User: These are the two chains, residues numbered sequentially along each. How does the starting design sit on its target?
Target, a PilZ domain-containing protein from Alphaproteobacteria: MAGGAQLSVTDMRRSTRHPVDYPVIGEHRDRGDLRLHVCNISAHGFMVDEVPELARGDRVIIRLPIVGRIEAYCIWTTDDRAGFQFERIIRVDQFEDMIRELQPNPRLRRRS
Starting nanobody: QVQLQESGGGLVQAGGSLRLSCAASGSLGSMHIDGWYRQAPGKEREFVATIDTDGSTVYADSVKGRFTISRDNAKNTVYLQMNSLKPEDTAVYYCAVSVFYDRNYYDATEYWGQGTQVTVSS

Structure prediction before any mutation:
């Protein structure tokens, strides 16, 4: 068995996250609109790295390309990061279309 | 390589209880989050509960107060205690583990079990 081999995405038992650069408004029931920065995403959830105070159990609604509005639960936090799990798993076809909209592209990135 | 195996599903009357187990083989490392999901016929797979390595938990609103997630680190096993079961809880229940290889949580792999059927009869 070759070292370093990875299970494919089609092996439903394993998936990986895609790096992205997606600022978004997270609608919170009690705290109003929160400015979030999504830095990676999968069909199951996402991580933010520019967060105000967030706690486990916080729920936000975000808007994603193709997918539209979707709710997510905060499942872990650190001092400067938080992880979210979507209320439902995004369908593979929608996820692939969404990630193509979010995929890093030199023409779409902001320049310094 | 991580493999997950669920057990404990079955048929139960409404109001009853079941305890699901998910045993992990292989190394999870020190940074992982265990969880349960479920899929009813004709519906998308939905979040049920998660537990972090420090014991912190998150529950979907539909199961709060009725379900409890827990973990036995010595057995590398996560549990879902399901009480006050309703017919709406009927689904295939899947366990999942997110394993993080990066201290900043950027590099993660999610593993899934094959599922265990829970059927709640009226």
């Amino acid at each position: 068995m070759a070292g370093g081999a990875q299970l494919s995405v089609t092996d439903m038992r394993r998936s990986t996250r895609h790096p992205v650069d997606y600022p978004v408004i997270g609608e919170h029931r009690d705290r109003g609109d929160l400015r979030l920065h999504v830095c990676n995403i999968s069909a199951h959830g996402f991580m933010v790295d520019e967060v105000p105070e967030l706690a486990r159990g916080d729920r936000v609604i975000i808007r994603l390309p193709i997918v539209g509005r979707i709710e997510a639960y905060c499942i872990w936090t650190t001092d400067d990061r938080a992880g979210f799990q979507f209320e439902r798993i995004i369908r593979v076809d929608q996820f692939e279309d969404m990630i193509r909209e979010l995929q890093p592209n030199p023409r779409l990135r902001r320049r310094s | 390589q991580v493999q997950l195996q669920e057990s404990g599903g079955g048929l139960v009357q409404a109001g009853g209880s079941l305890r699901l187990s998910c045993a992990a083989s292989g190394s999870l490392g020190s940074m992982h989050i265990d969880g349960w999901y479920r899929q009813a016929p004709g519906k998308e797979r939905e979040f049920v509960a998660t537990i972090d390595t420090d014991g912190s938990t998150v529950y979907a609103d539909s199961v709060k107060g009725r379900f409890t997630i827990s973990r036995d680190n010595a057995k590398n096993t996560v549990y879902l205690q399901m009480n006050s079961l309703k017919p709406e809880d009927t689904a295939v229940y899947y366990c999942a583990v997110s394993v993080f290889y990066d201290r900043n949580y950027y590099d993660a792999t999610e593993y899934w079990g094959q599922g265990t059927q829970v059927t709640v009869s009226s």

Expert: PilZ domains are best known for binding the bacterial messenger cyclic di-GMP. Everything here is computed: binding is judged from the interfaces of predicted structures, and nothing is measured. In the model, the binder's CDR2 brings negative charge to the target's Arg56, through salt bridges from Asp52 and Asp54, while Val58 lies against Gly57, Tyr73 and Ile75. Framework residues join in: Phe47 meets Tyr73, Gln85 and Glu87, Asp61 pairs with Arg59, and Glu44 with Arg88. In CDR3, Tyr105 and Tyr106 cover Met47, Tyr105 also reaches Trp76, and Glu110 hydrogen-bonds to His44. This is the first baseline.

User: Take S56D in CDR2 with Y106R and E110M in CDR3. Do they weaken or strengthen predicted binding to the target?

Expert: They weaken it, by prediction, so the baseline stays. Ser56 only rests on the target's Arg56; Asp56 adds a salt bridge there, but Asp54 loses its own, so the new charge probably replaces a contact more than it adds one. Arg106 ends up near Arg81, a like charge. Met110 keeps touching His44 without Glu110's hydrogen bond, and the whole pose shifts.

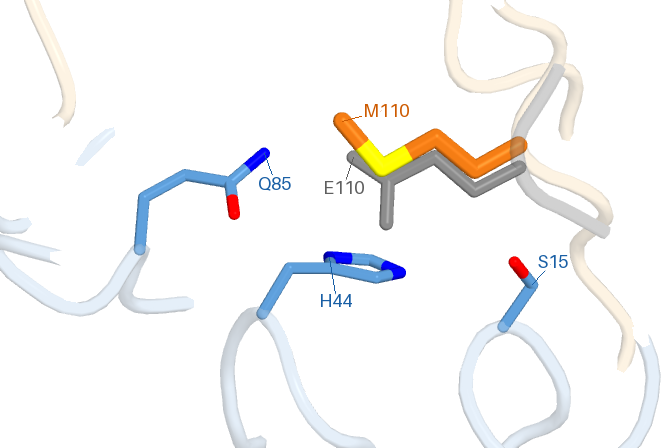
E110M near the target's Ser15, His44 and Gln85, with the old side chain gray, the new one orange and the target blue. Here and below, any dashes link polar atoms that lie close in one sampled model; a bond that most other predictions lack is treated as absent in the text.

User: Now S56D and Y106R, leaving Glu110 alone. Is this variant predicted to lose or gain affinity relative to the baseline?

Expert: It is predicted to lose affinity, and the baseline stays. Arg106 keeps the backbone hydrogen bond to Asn40 and gains a salt bridge with the target's Asp49, yet Asp56 again pairs with Arg56 while Asp54 lets go. That exchange may explain why the added charges don't pay. With Glu110 intact the loss remains, so E110M can't be its only source in the previous trial.

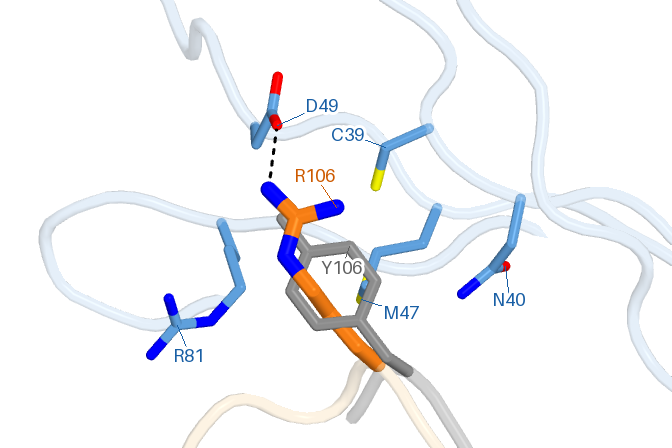
Y106R beside the target's Asn40, Met47, Asp49 and Arg81.

User: Say we engineer three CDR3 mutations into the binder: F100W, Y106I and E110N. Gain, loss, or no real change in predicted binding?

Expert: A large predicted loss; the baseline stays. Phe100 has only a light touch on Trp76, whereas Tyr106 covers Cys39 and Met47, and Glu110 holds His44. The model finds no dependable placement for the variant, so its new contacts can't be read. One possible factor is that Asn110 is too short to reach His44 as Glu110 does.

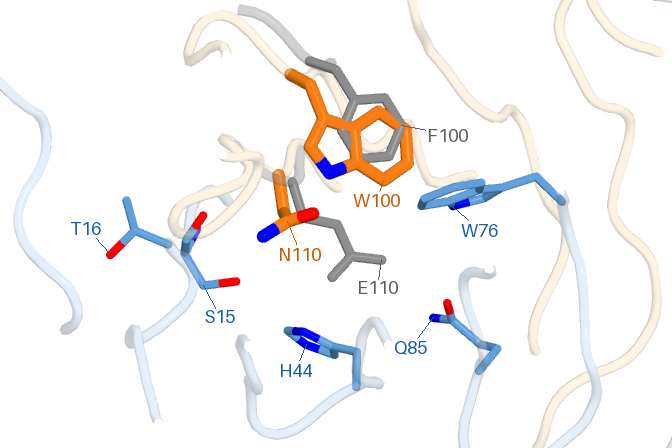
E110N and F100W, laid onto the earlier design's pose, near the target's His44, Trp76 and Gln85.

User: With N104P, Y105F and Y111H, all in CDR3, is predicted binding to the target tightened or loosened?

Expert: Loosened, and by a large margin in the prediction; the baseline stays. Asn104 bonds to Arg81 through its backbone, Tyr105 lies on Met47 and Trp76, and Tyr111 on Arg14. None of this can be traced in the variant, whose pose is unreliable. Proline is rigid, which may not suit the loop at 104, but the three mutations aren't separated.

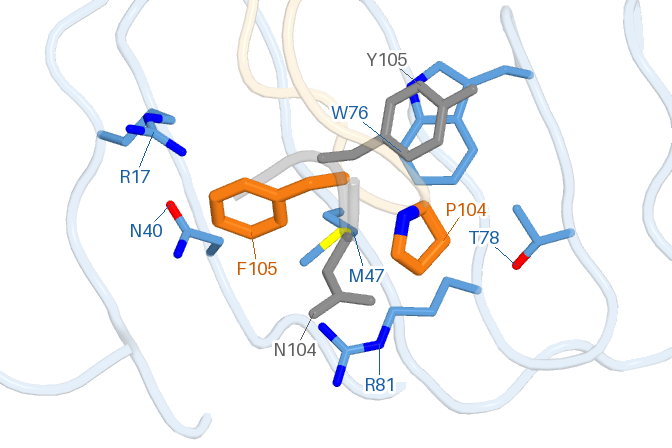
Y105F and N104P near the target's Met47, Trp76 and Arg81.

User: Next, N104G with Y105R. Tag the variant with one of: better, worse, tie.

Expert: Better, by prediction, and both mutations enter the baseline. The contacts don't explain why. Gly104 gives up the bond to Arg81 and keeps only light touches. Arg105 still lies on Trp76, although it sits near Arg56, a like charge. Elsewhere, Tyr106 loses its bond to Asn40 and Tyr111 its contact with Arg14. The credit belongs to the pair.

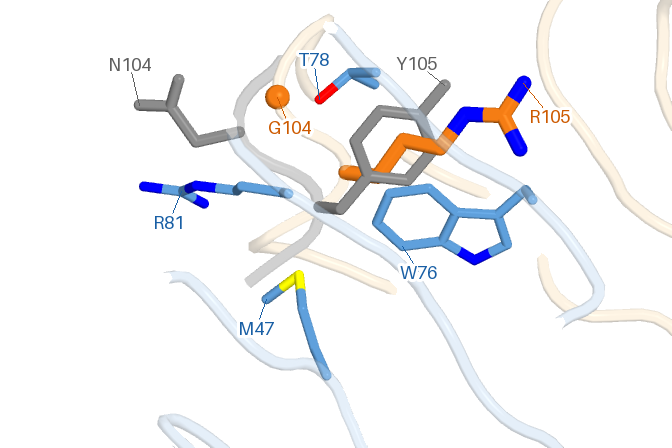
Y105R and N104G near the target's Met47, Trp76 and Arg81.

User: From that baseline, try Y59V in CDR2 and R103N in CDR3. In the computational model, do they tighten or loosen the complex?

Expert: They loosen the modelled complex, so the baseline stays. Val59 grazes Tyr73 just as Tyr59 does, and Asn103 loses only a faint touch on Thr78. Asp61 even gains contact with Arg59 and a backbone hydrogen bond to Tyr73. The listed contacts leave this loss unexplained.

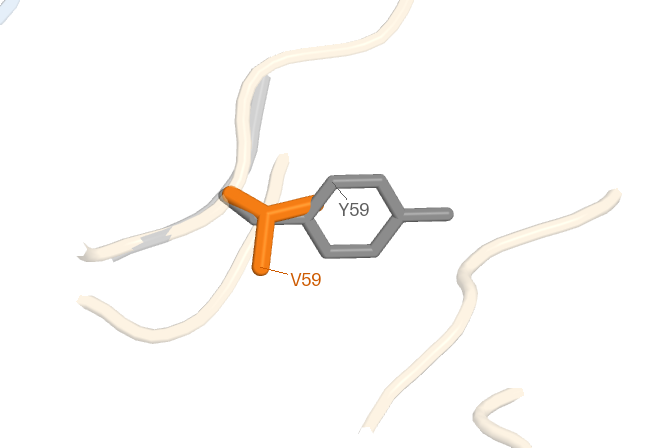
Y59V, with no target residue close enough to be drawn.

User: Does the set Y59P, R105H and Y106N weaken or strengthen predicted binding?

Expert: It weakens it greatly, by prediction, and the baseline stays. Arg105 lies on Trp76 and Tyr106 on Met47 and Arg81, but the variant has no trustworthy pose to compare. Asn106 is smaller and more polar than tyrosine, so it is probably a poorer partner for Met47. How much each mutation contributes is unknown.

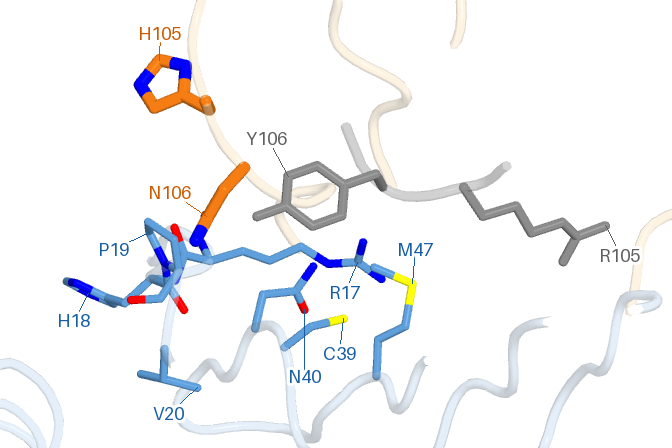
Y106N and R105H, laid onto the earlier design's pose, near the target's Arg17, Asn40 and Met47.

User: Try a milder pair, Y59F with R105H. Is it predicted to lose or gain affinity relative to the baseline?

Expert: It is predicted to lose affinity; the baseline stays. Phe59 keeps the slight contact with Tyr73. His105 leaves Trp76 and only brushes Asn40 and Met47. Histidine's shorter side chain may be what costs the Trp76 contact, though Y59F came along too.

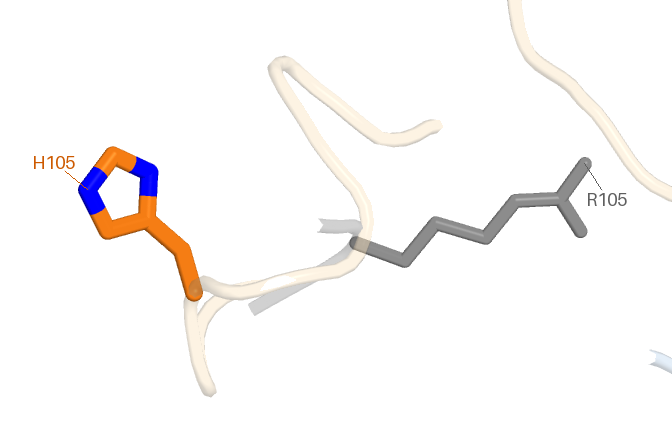
R105H, with the old binder laid onto the new pose and no target residue close enough to be drawn.

User: Say we engineer V58L, F100D and G104A into the binder. Gain, loss, or no real change in predicted binding?

Expert: A large predicted loss, and the baseline stays. Val58 fits against Gly57, Tyr73 and Ile75, and Phe100 now lies on Trp76. The variant's placement is too uncertain to show what replaces them. Asp100 would set a charge where an aromatic ring meets Trp76, a likely mismatch, but it can't be singled out.

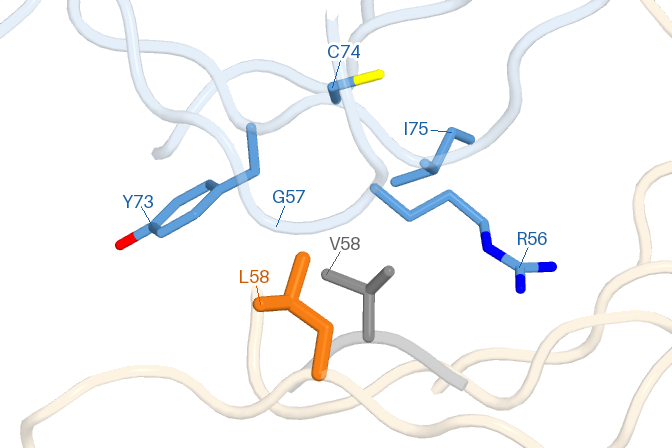
V58L near the target's Arg56, Gly57, Tyr73 and Ile75.

User: With S98I, Y106R and E110R, all in CDR3, is predicted binding tightened or loosened?

Expert: Tightened, by prediction, and all three join the baseline. Ile98 newly brushes Ile75. Arg106 leaves Met47 but stays on Arg81 despite the like charge, with a backbone hydrogen bond to Arg17. Arg110 keeps its place on His44 and bonds to Gln85 instead. The pose shifts, Asp61 gains contacts and Glu44 loses its salt bridge with Arg88. Arginine's length may help it reach Gln85, but the gain belongs to the set. Y106R, present in two weaker variants, does better in this company.

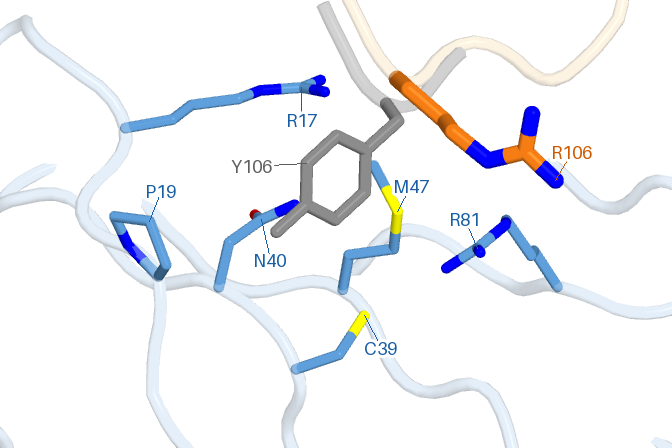
Y106R near the target's Arg17, Asn40, Met47 and Arg81.

User: T50L in CDR2 and A108G in CDR3: tag the variant better, worse, or tie.

Expert: Much worse, by prediction; the baseline stays. Thr50 lightly touches Ile75 and Ala108 lightly touches Arg17. With no settled pose, the variant's contacts are unknown. Leucine is bulkier than threonine and may crowd Ile75, but A108G could matter as well.

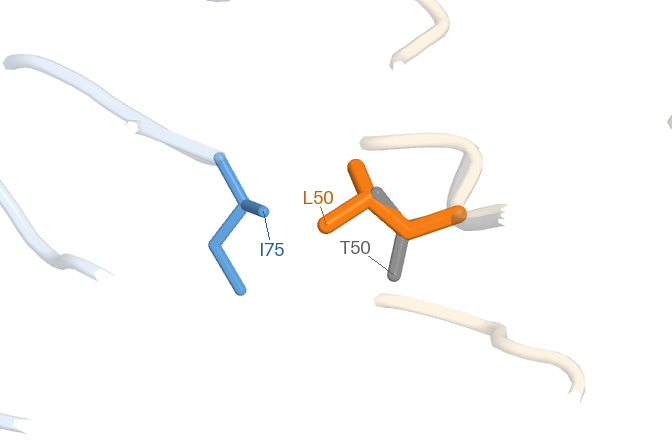
T50L, laid onto the earlier design's pose, near the target's Ile75.

User: In the computational model, do V58L, A108L and R110P tighten or loosen the complex?

Expert: They loosen it greatly in the model, and the baseline stays. Val58 touches Arg56, Gly57, Tyr73 and Ile75, while Arg110 holds His44 and Gln85. The variant can't be placed reliably. Leu58 is larger than valine and may fit this surface poorly; it also appeared in an earlier losing set, though never alone.

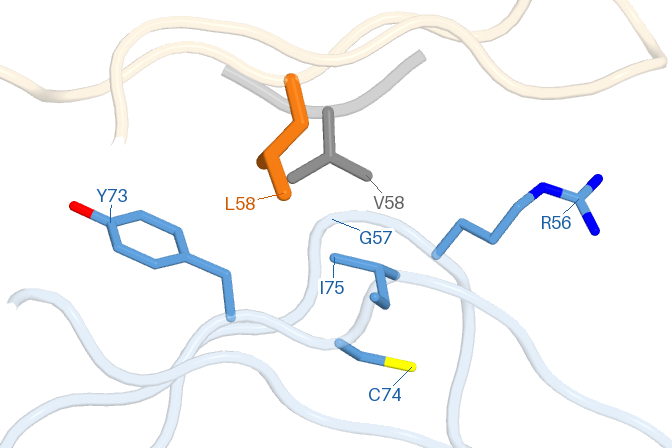
V58L near the target's Arg56, Gly57, Tyr73 and Ile75.

User: Do D107S, R110M and Y111Q, neighbors in CDR3, weaken or strengthen predicted binding?

Expert: They strengthen it, by prediction, and all three enter the baseline. Met110 stays on His44 but gives up the bond to Gln85. Ser107 loses a faint touch on Arg17, and position 111 has no steady contact before or after. Meanwhile Tyr37 moves onto Ile89, Phe47 adds Ile75 and Glu44 returns to Arg88. More nonpolar contact may help, but no single mutation can be credited.

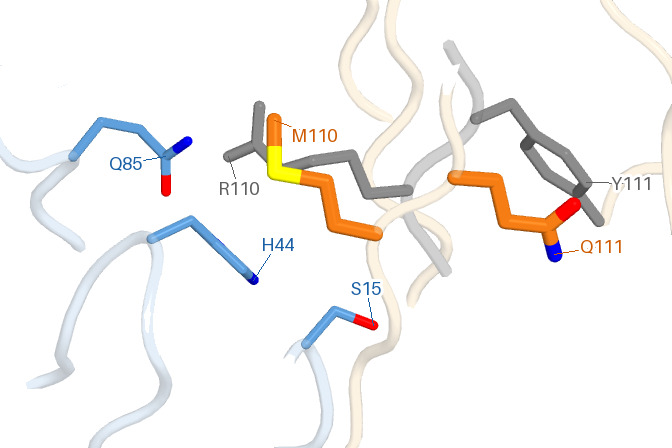
R110M and Y111Q near the target's Ser15, His44 and Gln85.

User: Next, D54F and S56D in CDR2 with R105Y in CDR3. Is the variant predicted to lose or gain affinity relative to the baseline?

Expert: It is predicted to lose a great deal; the baseline stays. Asp54 has a salt bridge with Arg56, Ser56 hydrogen-bonds to that same arginine, and Arg105 lies on Trp76. The variant's own contacts are unclear because its pose is doubtful. Phenylalanine has no charge to keep Asp54's salt bridge, a probable part of the cost.

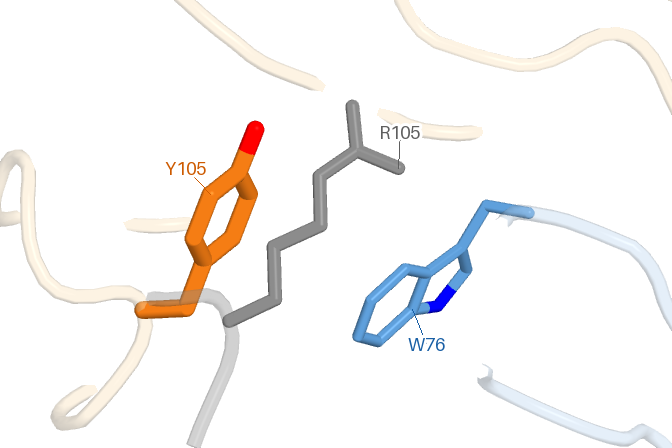
R105Y, laid onto the earlier design's pose, near the target's Trp76.

User: Say we engineer V58I, Y59F and I98F. Gain, loss, or no real change in predicted binding?

Expert: A large predicted loss, so the baseline stays. Here the contacts are readable, and many survive: Ile58 keeps Arg56, Tyr73 and Ile75 but loses Gly57, and Phe98 adds His44 to Gln85. Elsewhere, Ile33 leaves Ile75 and Arg106 loses its backbone bond to Asn40. The added bulk may disturb the fit around these residues.

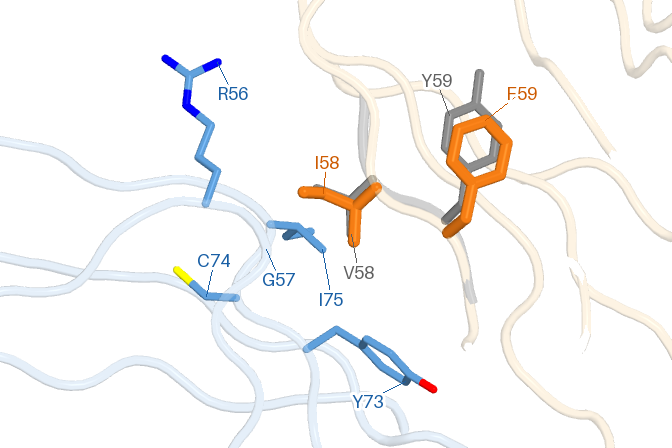
V58I and Y59F near the target's Arg56, Gly57, Tyr73 and Ile75.

User: With S56N, Y59N and A108G, is predicted binding tightened or loosened?

Expert: Loosened, by prediction; the baseline stays. Asn56 reproduces Ser56's hydrogen bond and contact with Arg56, and Asn59 still grazes Tyr73. But Asp54 loses its salt bridge with Arg56, and Arg106 loses both Asn40 and Met47. The lost charge pairing probably contributes, whichever mutation caused it.

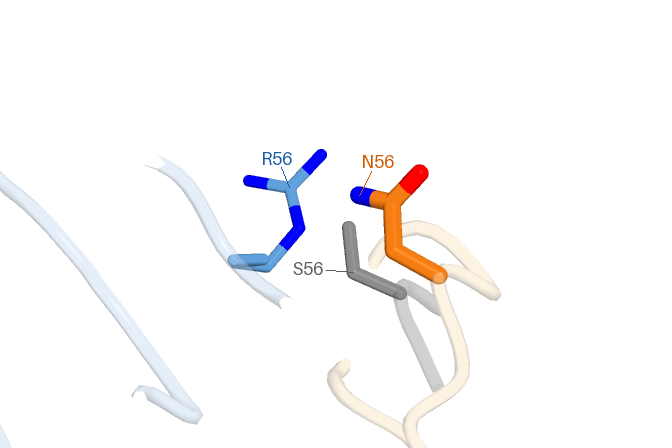
S56N beside the target's Arg56.

User: D52P in CDR2 and I98K in CDR3: better, worse, or tie?

Expert: Much worse, by prediction, and the baseline stays. Asp52 forms a salt bridge with Arg56, and Ile98 rests on Gln85. No reliable pose emerges for the variant. Proline carries no charge, so it can't keep that salt bridge, which likely hurts; the share due to I98K is unknown.

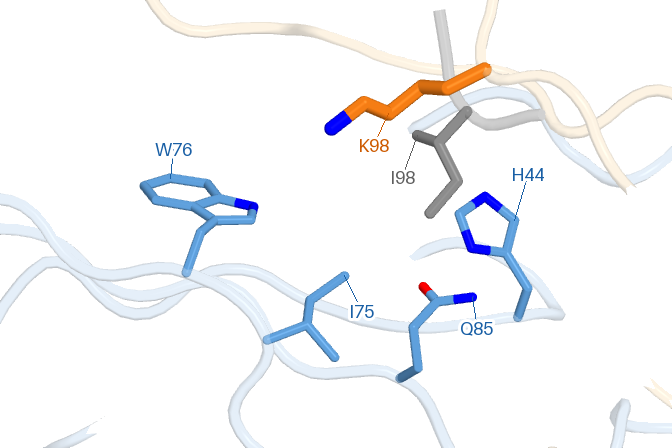
I98K, laid onto the earlier design's pose, near the target's His44, Ile75, Trp76 and Gln85.

User: In the computational model, do D54N, I98V and F100Y tighten or loosen the complex?

Expert: They loosen it greatly in the model; the baseline stays. Asn54 has no steady contact, Val98 moves from Gln85 to His44, and Tyr100 trades its packing on Trp76 for a hydrogen bond. Thr50 leaves Ile75, and Arg106 leaves Asn40 and Met47. Glu44 gains a salt bridge with Arg91, but neutral Asn54 can't replace the one lost at Arg56, a likely part of the loss.

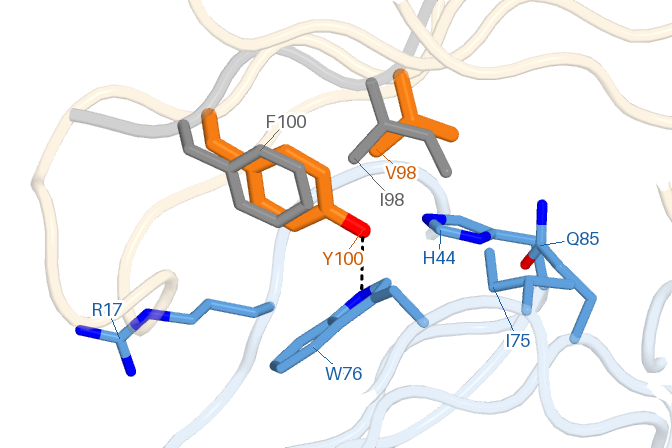
I98V and F100Y near the target's His44, Ile75, Trp76 and Gln85.

User: Where does that leave the best design?

Expert: With the variant that took in D107S, R110M and Y111Q. Against the start it carries S98I, N104G, Y105R, Y106R, D107S, E110M and Y111Q, all in CDR3, and its predicted binding is far better.
Best design: QVQLQESGGGLVQAGGSLRLSCAASGSLGSMHIDGWYRQAPGKEREFVATIDTDGSTVYADSVKGRFTISRDNAKNTVYLQMNSLKPEDTAVYYCAVIVFYDRGRRSATMQWGQGTQVTVSS

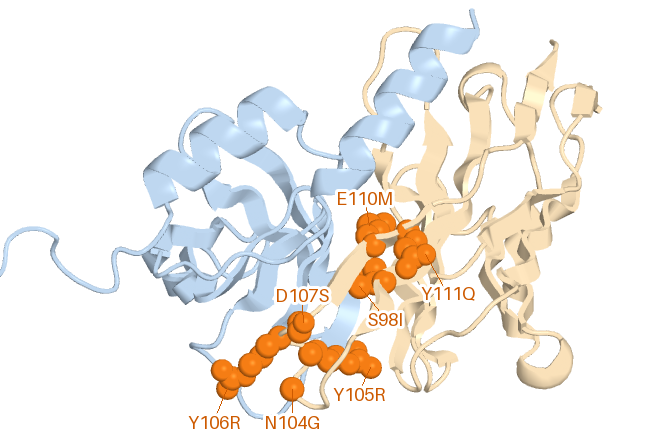
The whole final complex, with the target pale blue, the binder pale orange and the side chains that differ from the start as orange spheres.

User: So what does this target want from a binder?

Expert: The predictions favor negative charge facing Arg56: keep Asp52 and Asp54, since every replacement tried there lost. Keep Ser56 too, because neither aspartate nor asparagine helped. Val58 suits the patch of Gly57, Tyr73 and Ile75; leucine and isoleucine both came with large losses. Thr50 is best left small.

In CDR3, Phe100 and Arg105 cover Trp76, and Ile98 rests on Gln85; their later replacements all lost. Position 104 favors glycine. Position 110 favors a long side chain against His44, with methionine ending up ahead of arginine. Arg106 depends on its surroundings, as it lost beside Asp56 and gained in another set. Proline lost at 52, 59, 104 and 110, so it is best avoided there.

The framework contacts of Tyr37, Glu44, Arg45, Phe47 and Asp61 look worth keeping, though none was mutated. Nor was any mutation tried alone, so each lesson about a single position remains tentative.